# Mutating a minibinder against odorant binding protein 23

The target was odorant binding protein 23 from the Pentatominae, a subfamily of stink bugs. Its binding site was largely helical, combining nonpolar and aromatic side chains with several glutamates. The starting design was a three-helix minibinder of 63 residues.

Target sequence, possibly one domain of the protein: MMDDYIWVFLWPVFGLLQNEVYGAEEIGECMNITNDLSTFSRCCRLPELELSEEKKAIAESCHRATIADQPVPFTEEEEEEMYECFQECYLNATNWLNADLKPDENVIIAEYNEELKNFPQWKESIIRTVQTCIANDYTKPEAKCKSGAFQFGNCLERNMFLNCPEDSWQGTDEICVNTKRTFEKCMINSNKY

Starting binder: MFRFFFFFLTKLLKSLFKKLKKELGDDPSEDSLEEIKKRINELFREIFFNGDDFDFILEVLEE

Predicted complex (target, then binder):
């Protein structure tokens, strides 16, 4: 889709929701500030966890359904839709989403408690993170994949960074201090969106 | 190995698409984008089935 036609074409159909999506590019910057795993792991030591065979099969099935068996995306919008649908497929297949396509707090916390049983320092941080992110409604009724799973995942990442346990925090360098400061600023402004 | 952040899979895919699109240069053709998709599908399978997935993922992401 062409950029100019995307604005004109989508405005009459997706009004406030599309305006918030496009207006959220600045908010999307906040949601993507760590933007890669290497920066996160430099500042906050991640527990090394092995992917279960069941979850490998789910990831492969979702990859096939939303990416491998689909046409190649040409536009950035088509590409973002592909990622959104991939993430939603995974959350749905792992029962993280209820029938209303909203995150299921009890299922998510129970899964994290099991996966992190050997890393008890993460227990309180995870509960706080999940409860913070569930308070937001990321659902998009007009989208192809409606749950906002990608935005929910970005919220989890951002808040896990902010709530990194002291034992796991190794972020004395400038990149880590600045990233944390920026995330805190974005948290202060999150009520506008 | 990285299941702490399930959305990590999506960020990996975004990084791979971005990196491979950059290798194509200015204005990729449909055939070139299809080749990128083939390479991403191969990498995705290698990550999940060959066992050196986390170190390989970090190497790809650090560029």
């Amino acid at each position: 889709m062409m950029d100019d036609y995307i604005w004109v074409f989508l405005w009459p159909v997706f009004g406030l929701l599309q305006n918030e999506v496009y207006g959220a590019e600045e908010i999307g910057e906040c949601m993507n500030i760590t933007n890669d795993l290497s920066t996160f792991s430099r500042c906050c030591r991640l527990p090394e966890l092995e992917l279960s065979e069941e979850k490998k099969a789910i990831a492969e099935s979702c990859h096939r359904a939303t990416i491998a068996d689909q046409p190649v995306p040409f536009t950035e919008e088509e590409e973002e839709e592909m990622y959104e649908c991939f993430q939603e497929c995974y959350l749905n297949a792992t029962n993280w989403l209820n029938a209303d396509l909203k995150p299921d707090e009890n299922v998510i916390i129970a899964e994290y408690n099991e996966e992190l049983k050997n890393f008890p320092q993460w227990k309180e941080s995870i509960i706080r993170t999940v409860q913070t992110c569930i308070a937001n409604d990321y659902t998009k009724p007009e989208a192809k994949c409606k749950s906002g799973a990608f935005q929910f995942g970005n919220c989890l990442e951002r808040n896990m960074f902010l709530n990194c346990p002291e034992d796991s925090w190794q972020g004395t360098d400038e990149i880590c201090v600045n990233t944390k400061r920026t995330f805190e600023k974005c948290m202060i402004n999150s009520n506008k969106y | 190995m990285f299941r702490f952040f399930f959305f990590f899979l999506t960020k990996l895919l975004k990084s791979l698409f971005k990196k491979l699109k950059k290798e194509l240069g200015d204005d990729p053709s449909e055939d070139s984008l299809e080749e990128i998709k083939k390479r991403i599908n191969e990498l995705f399978r290698e990550i999940f089935f060959n066992g050196d997935d986390f170190d390989f993922i970090l190497e790809v992401l650090e560029e």

All structures and outcomes here were computed, and none was measured in an assay. Each trial was compared with the parent sequence, the best design up to that point. Mutations always refer to the binder.

## Trial 1: F4V and F17Y

In helix 1, F4 packed against a nonpolar target patch including L46, L116 and M160, while F17 touched target E79. Predicted affinity was essentially unchanged, and the parent sequence stayed. In a shifted pose, V4 kept only target L46 and M160, while Y17 added a hydrogen bond to the target's P73 backbone. A loss and a gain may have cancelled.

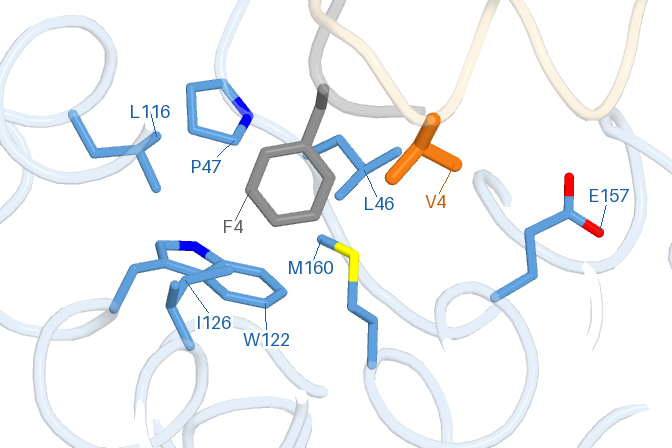
F4V near target L46, L116 and M160, with the old side chain gray, the new one orange and target residues blue. Here and below, any dashes link polar atoms that lie close in one sampled model; a bond that most other predictions lack is treated as absent in the text.

## Trial 2: K11P

K11, in helix 1, formed a salt bridge with target E157. With proline there, the modelled interaction got weaker, and the mutation was dropped. No reliable pose emerged. Proline lacks both the charge and a backbone amide hydrogen, so it probably cost the bridge and disturbed the helix.

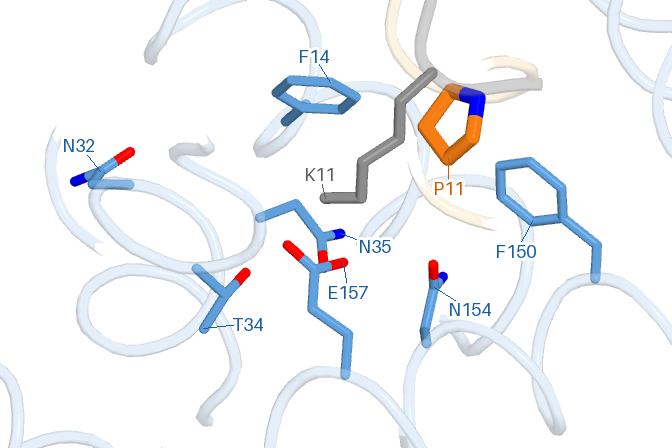
K11P near target T34, N154 and E157.

## Trial 3: L13K and F54L

L13 in helix 1 grazed target Y83, and F54 in helix 3 rested on target L37. The pair lowered predicted affinity and was discarded. The binder could not be placed with confidence, so contacts could not show which mutation mattered.

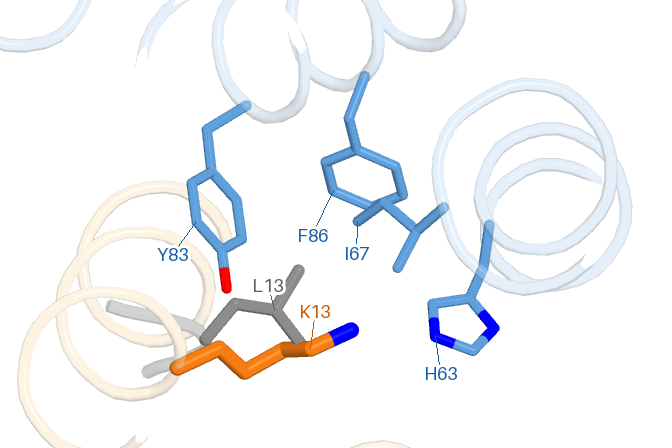
L13K near target H63, Y83 and F86.

## Trial 4: T10S and R45K

T10 in helix 1 sat among target Y83, F86, Q87 and F150, hydrogen bonding to Q87. R45 in helix 2 paired with target E60. The modelled interaction held steady, leaving the parent sequence in place. S10 kept its hydrogen bond and added one to the target's Y83 backbone, while K45 hardly reached E60. That salt bridge appeared dispensable.

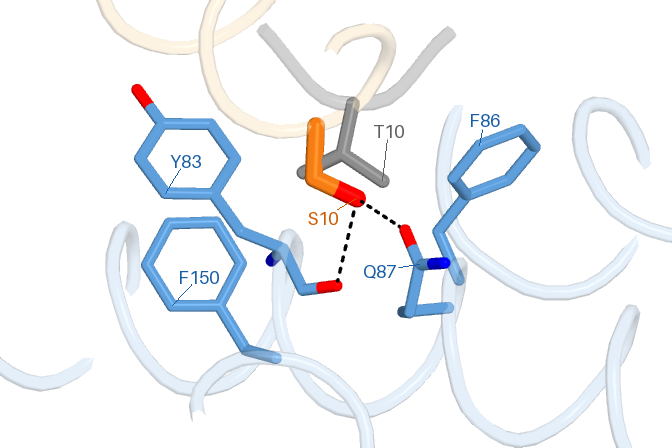
T10S among target Y83, F86, Q87 and F150.

## Trial 5: T10P

Proline replaced the threonine that hydrogen bonded to target Q87. Predicted affinity stayed about level, and the mutation was not kept. The pose shifted, and P10 packed on target F86, Q87 and F150 without that bond. A compact side chain seemed to suffice here.

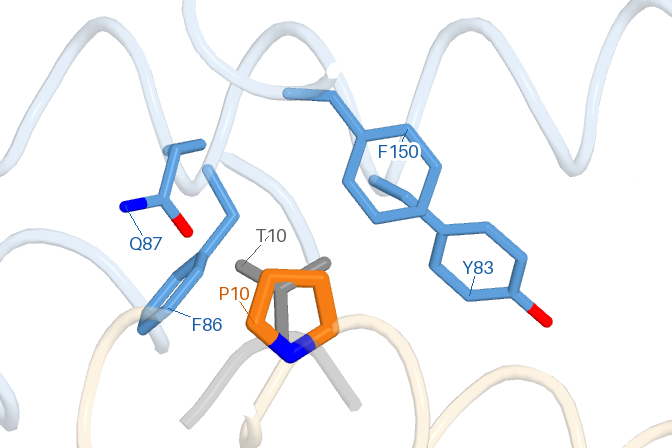
T10P beside target F86, Q87 and F150.

## Trial 6: K14V and F48W

K14 in helix 1 paired with target E80 and lay against Y83. F48 in helix 2 touched target L51, K56 and A59. Together the mutations made little predicted difference, and neither was retained. In a shifted pose, V14 kept only target Y83, and W48 kept L51 and A59. The contacts did not explain why losing the salt bridge was tolerated.

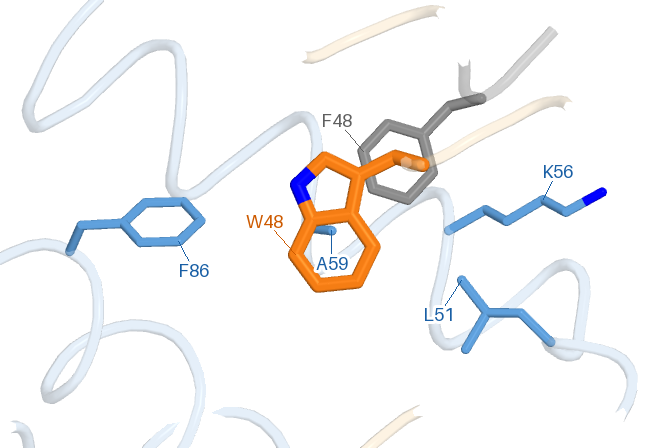
F48W near target L51, K56 and A59.

## Trial 7: L9F

L9 in helix 1 had no consistent target contact. Phenylalanine left predicted affinity much the same, so the parent sequence stood. F9 reached target F86, but this extra aromatic packing apparently added little.

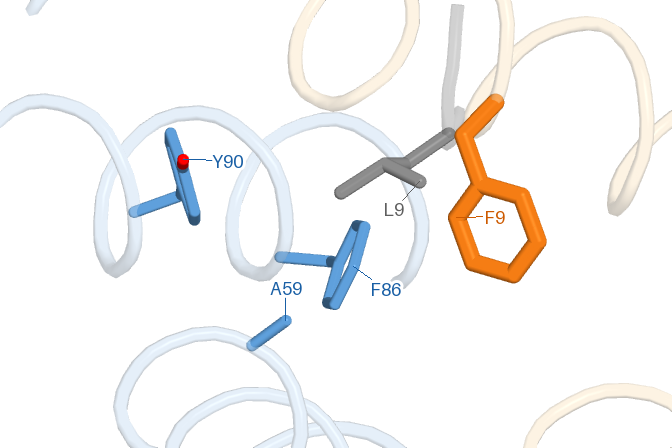
L9F near target A59, F86 and Y90.

## Trial 8: F2G and F4L

At the start of helix 1, F2 had no steady partner, while F4 occupied the target patch around L46 and M160. The modelled interaction got stronger, and this design became the parent sequence. The binder shifted, with L4 on target F40, L46, E157 and M160, and G2 brushing L51 and E115. Less bulk may have let the helix settle, though neither mutation was tested alone.

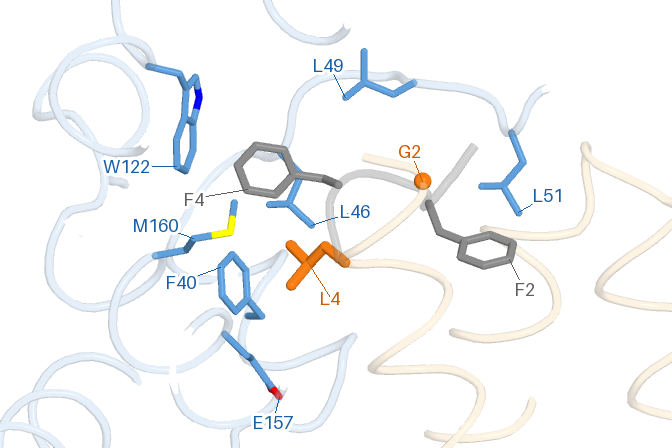
F4L and F2G near target F40, L46, L51 and M160.

## Trial 9: N41D

N41 in helix 2 hydrogen bonded to target H63 and touched A68. Predicted affinity was higher with aspartate, which was carried forward. D41 kept the bond to H63 but left A68. A carboxylate may be a better partner for histidine than a neutral amide.

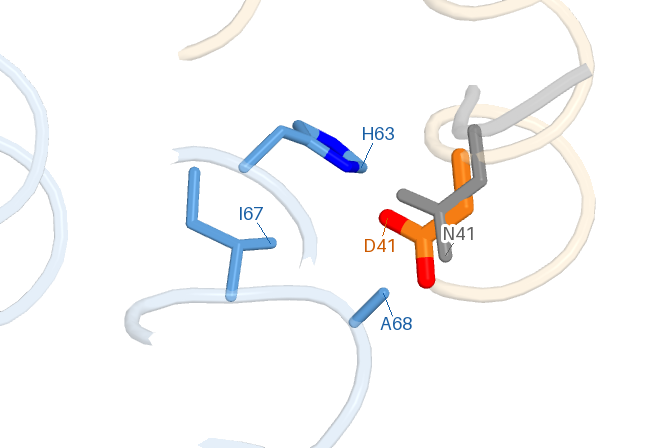
N41D beside target H63, I67 and A68.

## Trial 10: F7L and K37W

F7 in helix 1 packed on target Q87, G153 and L156. K37 in helix 2 hydrogen bonded to the target backbone at I67 and Q70. Predicted affinity fell sharply, and both mutations were rejected. The pose moved, L7 retained only target G153, and W37 spread onto target P73, M82 and Y83 without the backbone bonds. Either the lost ring or the lost bonds could have been responsible.

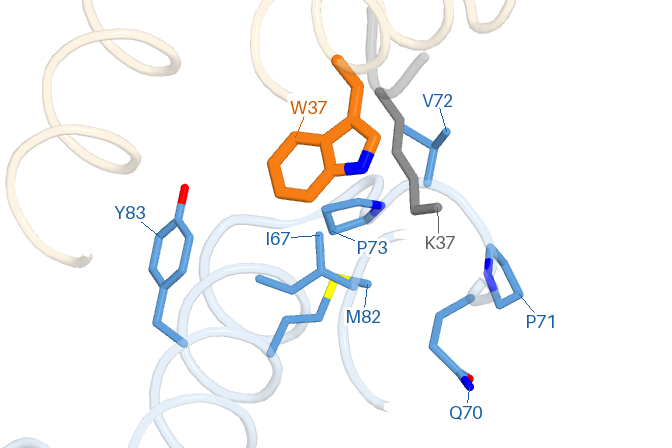
K37W near target I67, Q70, V72, P73 and Y83.

## Trial 11: F17L and F48N

F17 now lay against target V72, P73 and E79, and F48 against target L51, K56 and A59. The modelled interaction weakened, so the parent sequence was kept. L17 moved to target E79 and Y83, while N48 touched only target K56, bonding to its backbone. Both gave up nonpolar packing, a plausible shared cause.

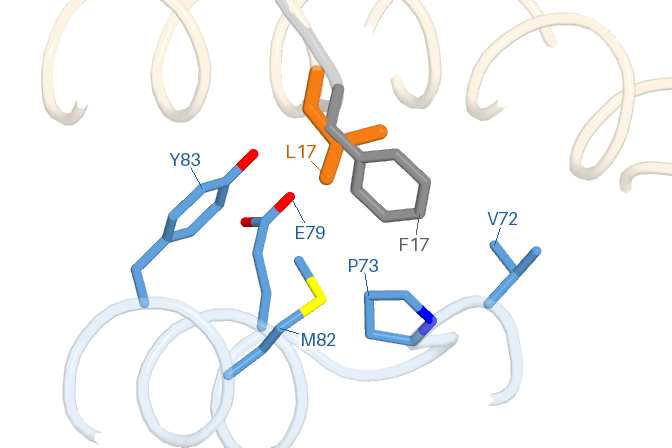
F17L near target V72, P73, E79 and Y83.

## Trial 12: F6L and K21Q

In helix 1, F6 nestled among target A59, F86, Q87 and Y90. K21 paired with target E79 and bonded to the F74 backbone. Predicted affinity was much lower, and the pair was abandoned. L6 held only target F86 and Y90, and Q21 made just glancing contacts. Reduced packing, the missing charge or both may have caused the drop.

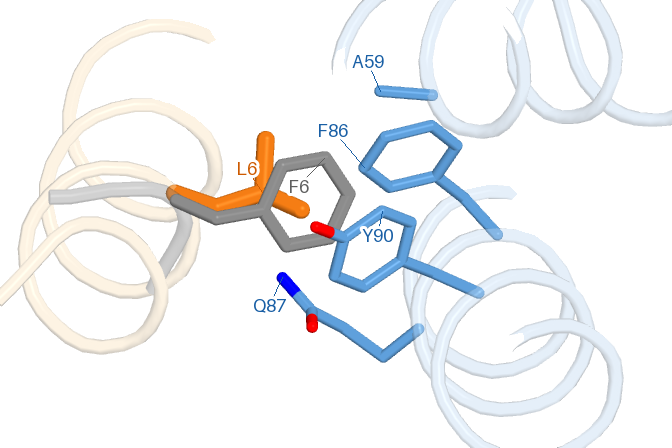
F6L among target A59, F86, Q87 and Y90.

## Trial 13: F49E

F49 in helix 2 leaned on target E60. Glutamate weakened the modelled interaction and was not adopted. E49 found no stable contact, and the pose shifted. Repulsion between the neighbouring acids was a likely reason.

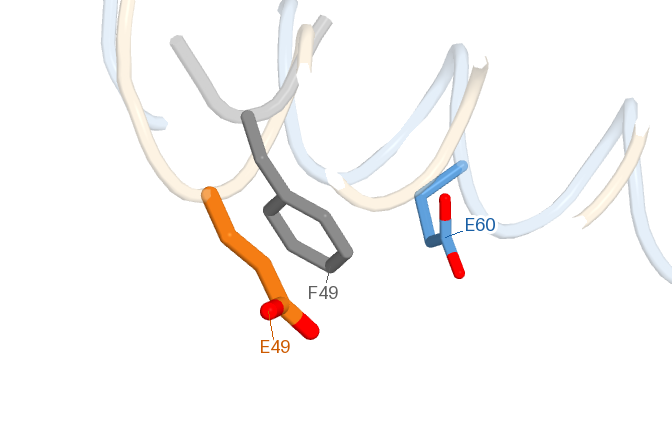
F49E near target E60.

## Trial 14: R3A

R3 in helix 1 touched target Y90, T94 and W96 and paired with E111, but also lay near the positive target K55. Predicted affinity rose, making this the parent sequence. In a shifted pose, A3 touched target W96, and the binder's M1 backbone bonded to target E115. Relief of repulsion and crowding may have outweighed the lost salt bridge.

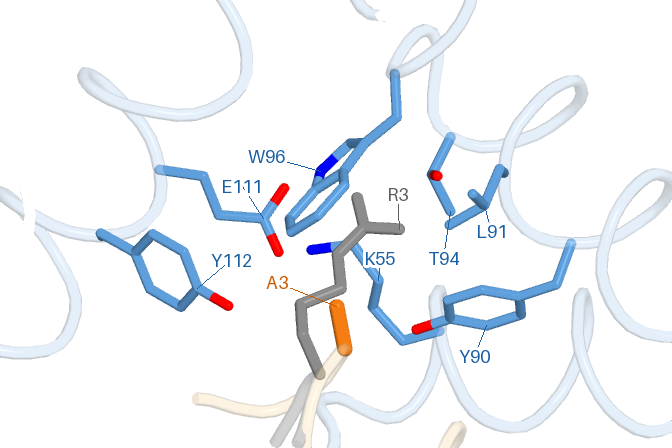
R3A near target K55, W96 and E111.

## Trial 15: K14Y

K14 still paired with target E80 and packed on Y83. Predicted affinity was lower with tyrosine, which was discarded. Y14 touched target E79, E80 and Y83 without a salt bridge, and binder K18 lost its bridge to E79. Since valine had been tolerated in trial 6, albeit with another mutation, bulk may have mattered alongside charge.

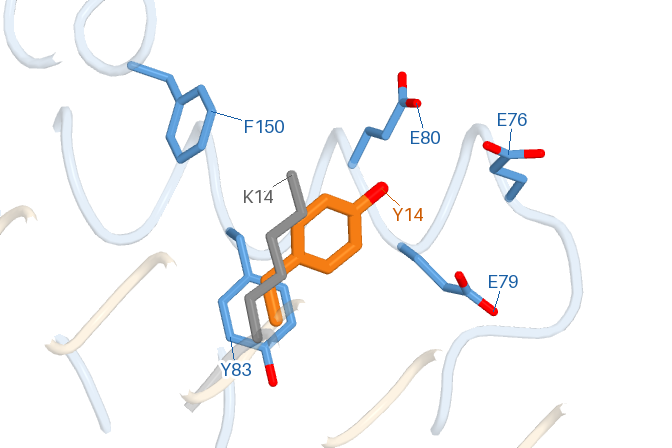
K14Y near target E79, E80 and Y83.

## Trial 16: F48V and D53V

F48 rested on target L51, K56 and A59, while D53 in helix 3 had no lasting contact. The modelled interaction strengthened, and both mutations entered the parent sequence. The pose shifted, V48 kept only target K56, and V53 packed on target L10. Replacing an acid with a nonpolar group may have suited that leucine, but the individual contributions were unresolved.

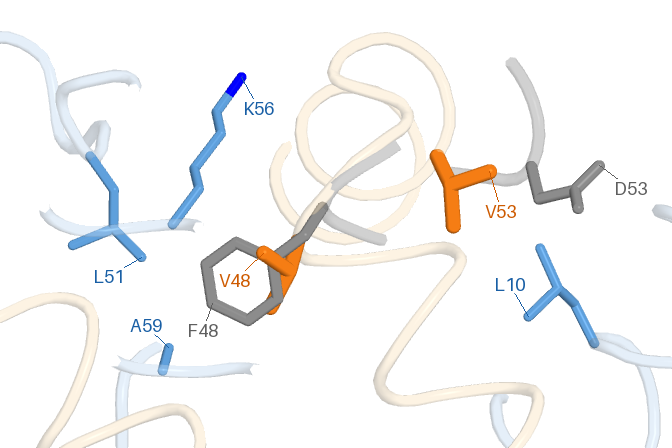
F48V and D53V near target L10, L51, K56 and A59.

## Trial 17: F6P and K14Y

F6 packed among target A59, F86, Q87 and Y90, and K14 paired with target E80. The modelled interaction became far weaker, and the parent sequence remained. P6 touched only target Y90, while Y14 again lacked the salt bridge. K14Y alone had cost less in an earlier parent sequence, suggesting that proline added damage through lost packing or helix strain.

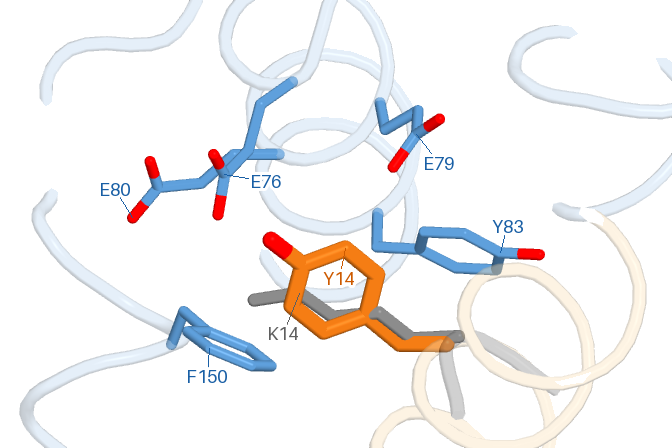
K14Y beside target E79, E80, Y83 and F150.

## Trial 18: F17L

F17, lying against target V72, P73 and E79, was changed on its own. Predicted affinity dropped, and leucine was rejected. L17 again traded target V72 and P73 for Y83, and binder K37 lost backbone bonds to target A68 and Q70. With tyrosine tolerated in trial 1, this suggested that an aromatic ring suited the position.

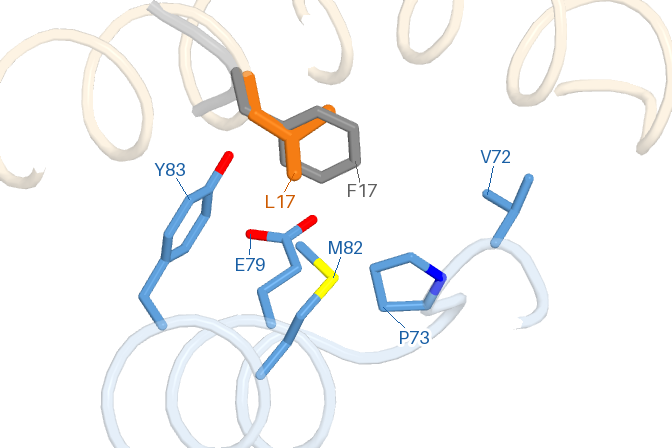
F17L beside target V72, P73, E79 and Y83.

## What the target wants from a binder

The best design came from trial 16 and carried F2G, R3A, F4L, N41D, F48V and D53V. Its predicted affinity was far higher than that of the starting design, and its interface was modelled with confidence.

Final binder: MGALFFFFLTKLLKSLFKKLKKELGDDPSEDSLEEIKKRIDELFREIVFNGDVFDFILEVLEE

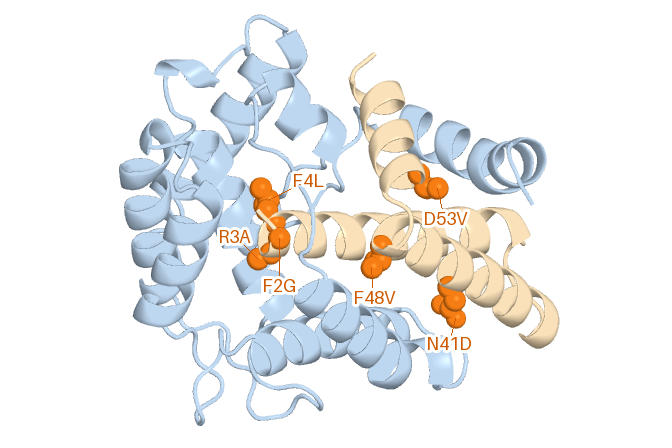
The final complex, with the target pale blue, the binder pale orange and side chains that differ from the start as orange spheres.

The predictions favored an interface carried largely by helix 1, with small residues at binder positions 2 and 3, leucine at 4 against target L46 and M160, and a compact side chain at 10. They favored keeping an aromatic ring at 17, beside target P73. Phenylalanines at 6 and 7, around target Q87, also seemed worth keeping, though both were changed only in paired mutations.

Among polar contacts, the predictions favored aspartate at binder position 41 facing target H63. The favored design also retained lysines at 11, 14 and 21 opposite target E157, E80 and E79, and at 37 against the target backbone near Q70, though the value of each charge was not isolated. Valines at 48 and 53 were favored as a pair.

The predictions argued against arginine at binder position 3, proline at 11 and probably 6, tyrosine at 14, leucine at 17, and glutamate at 49 beside target E60.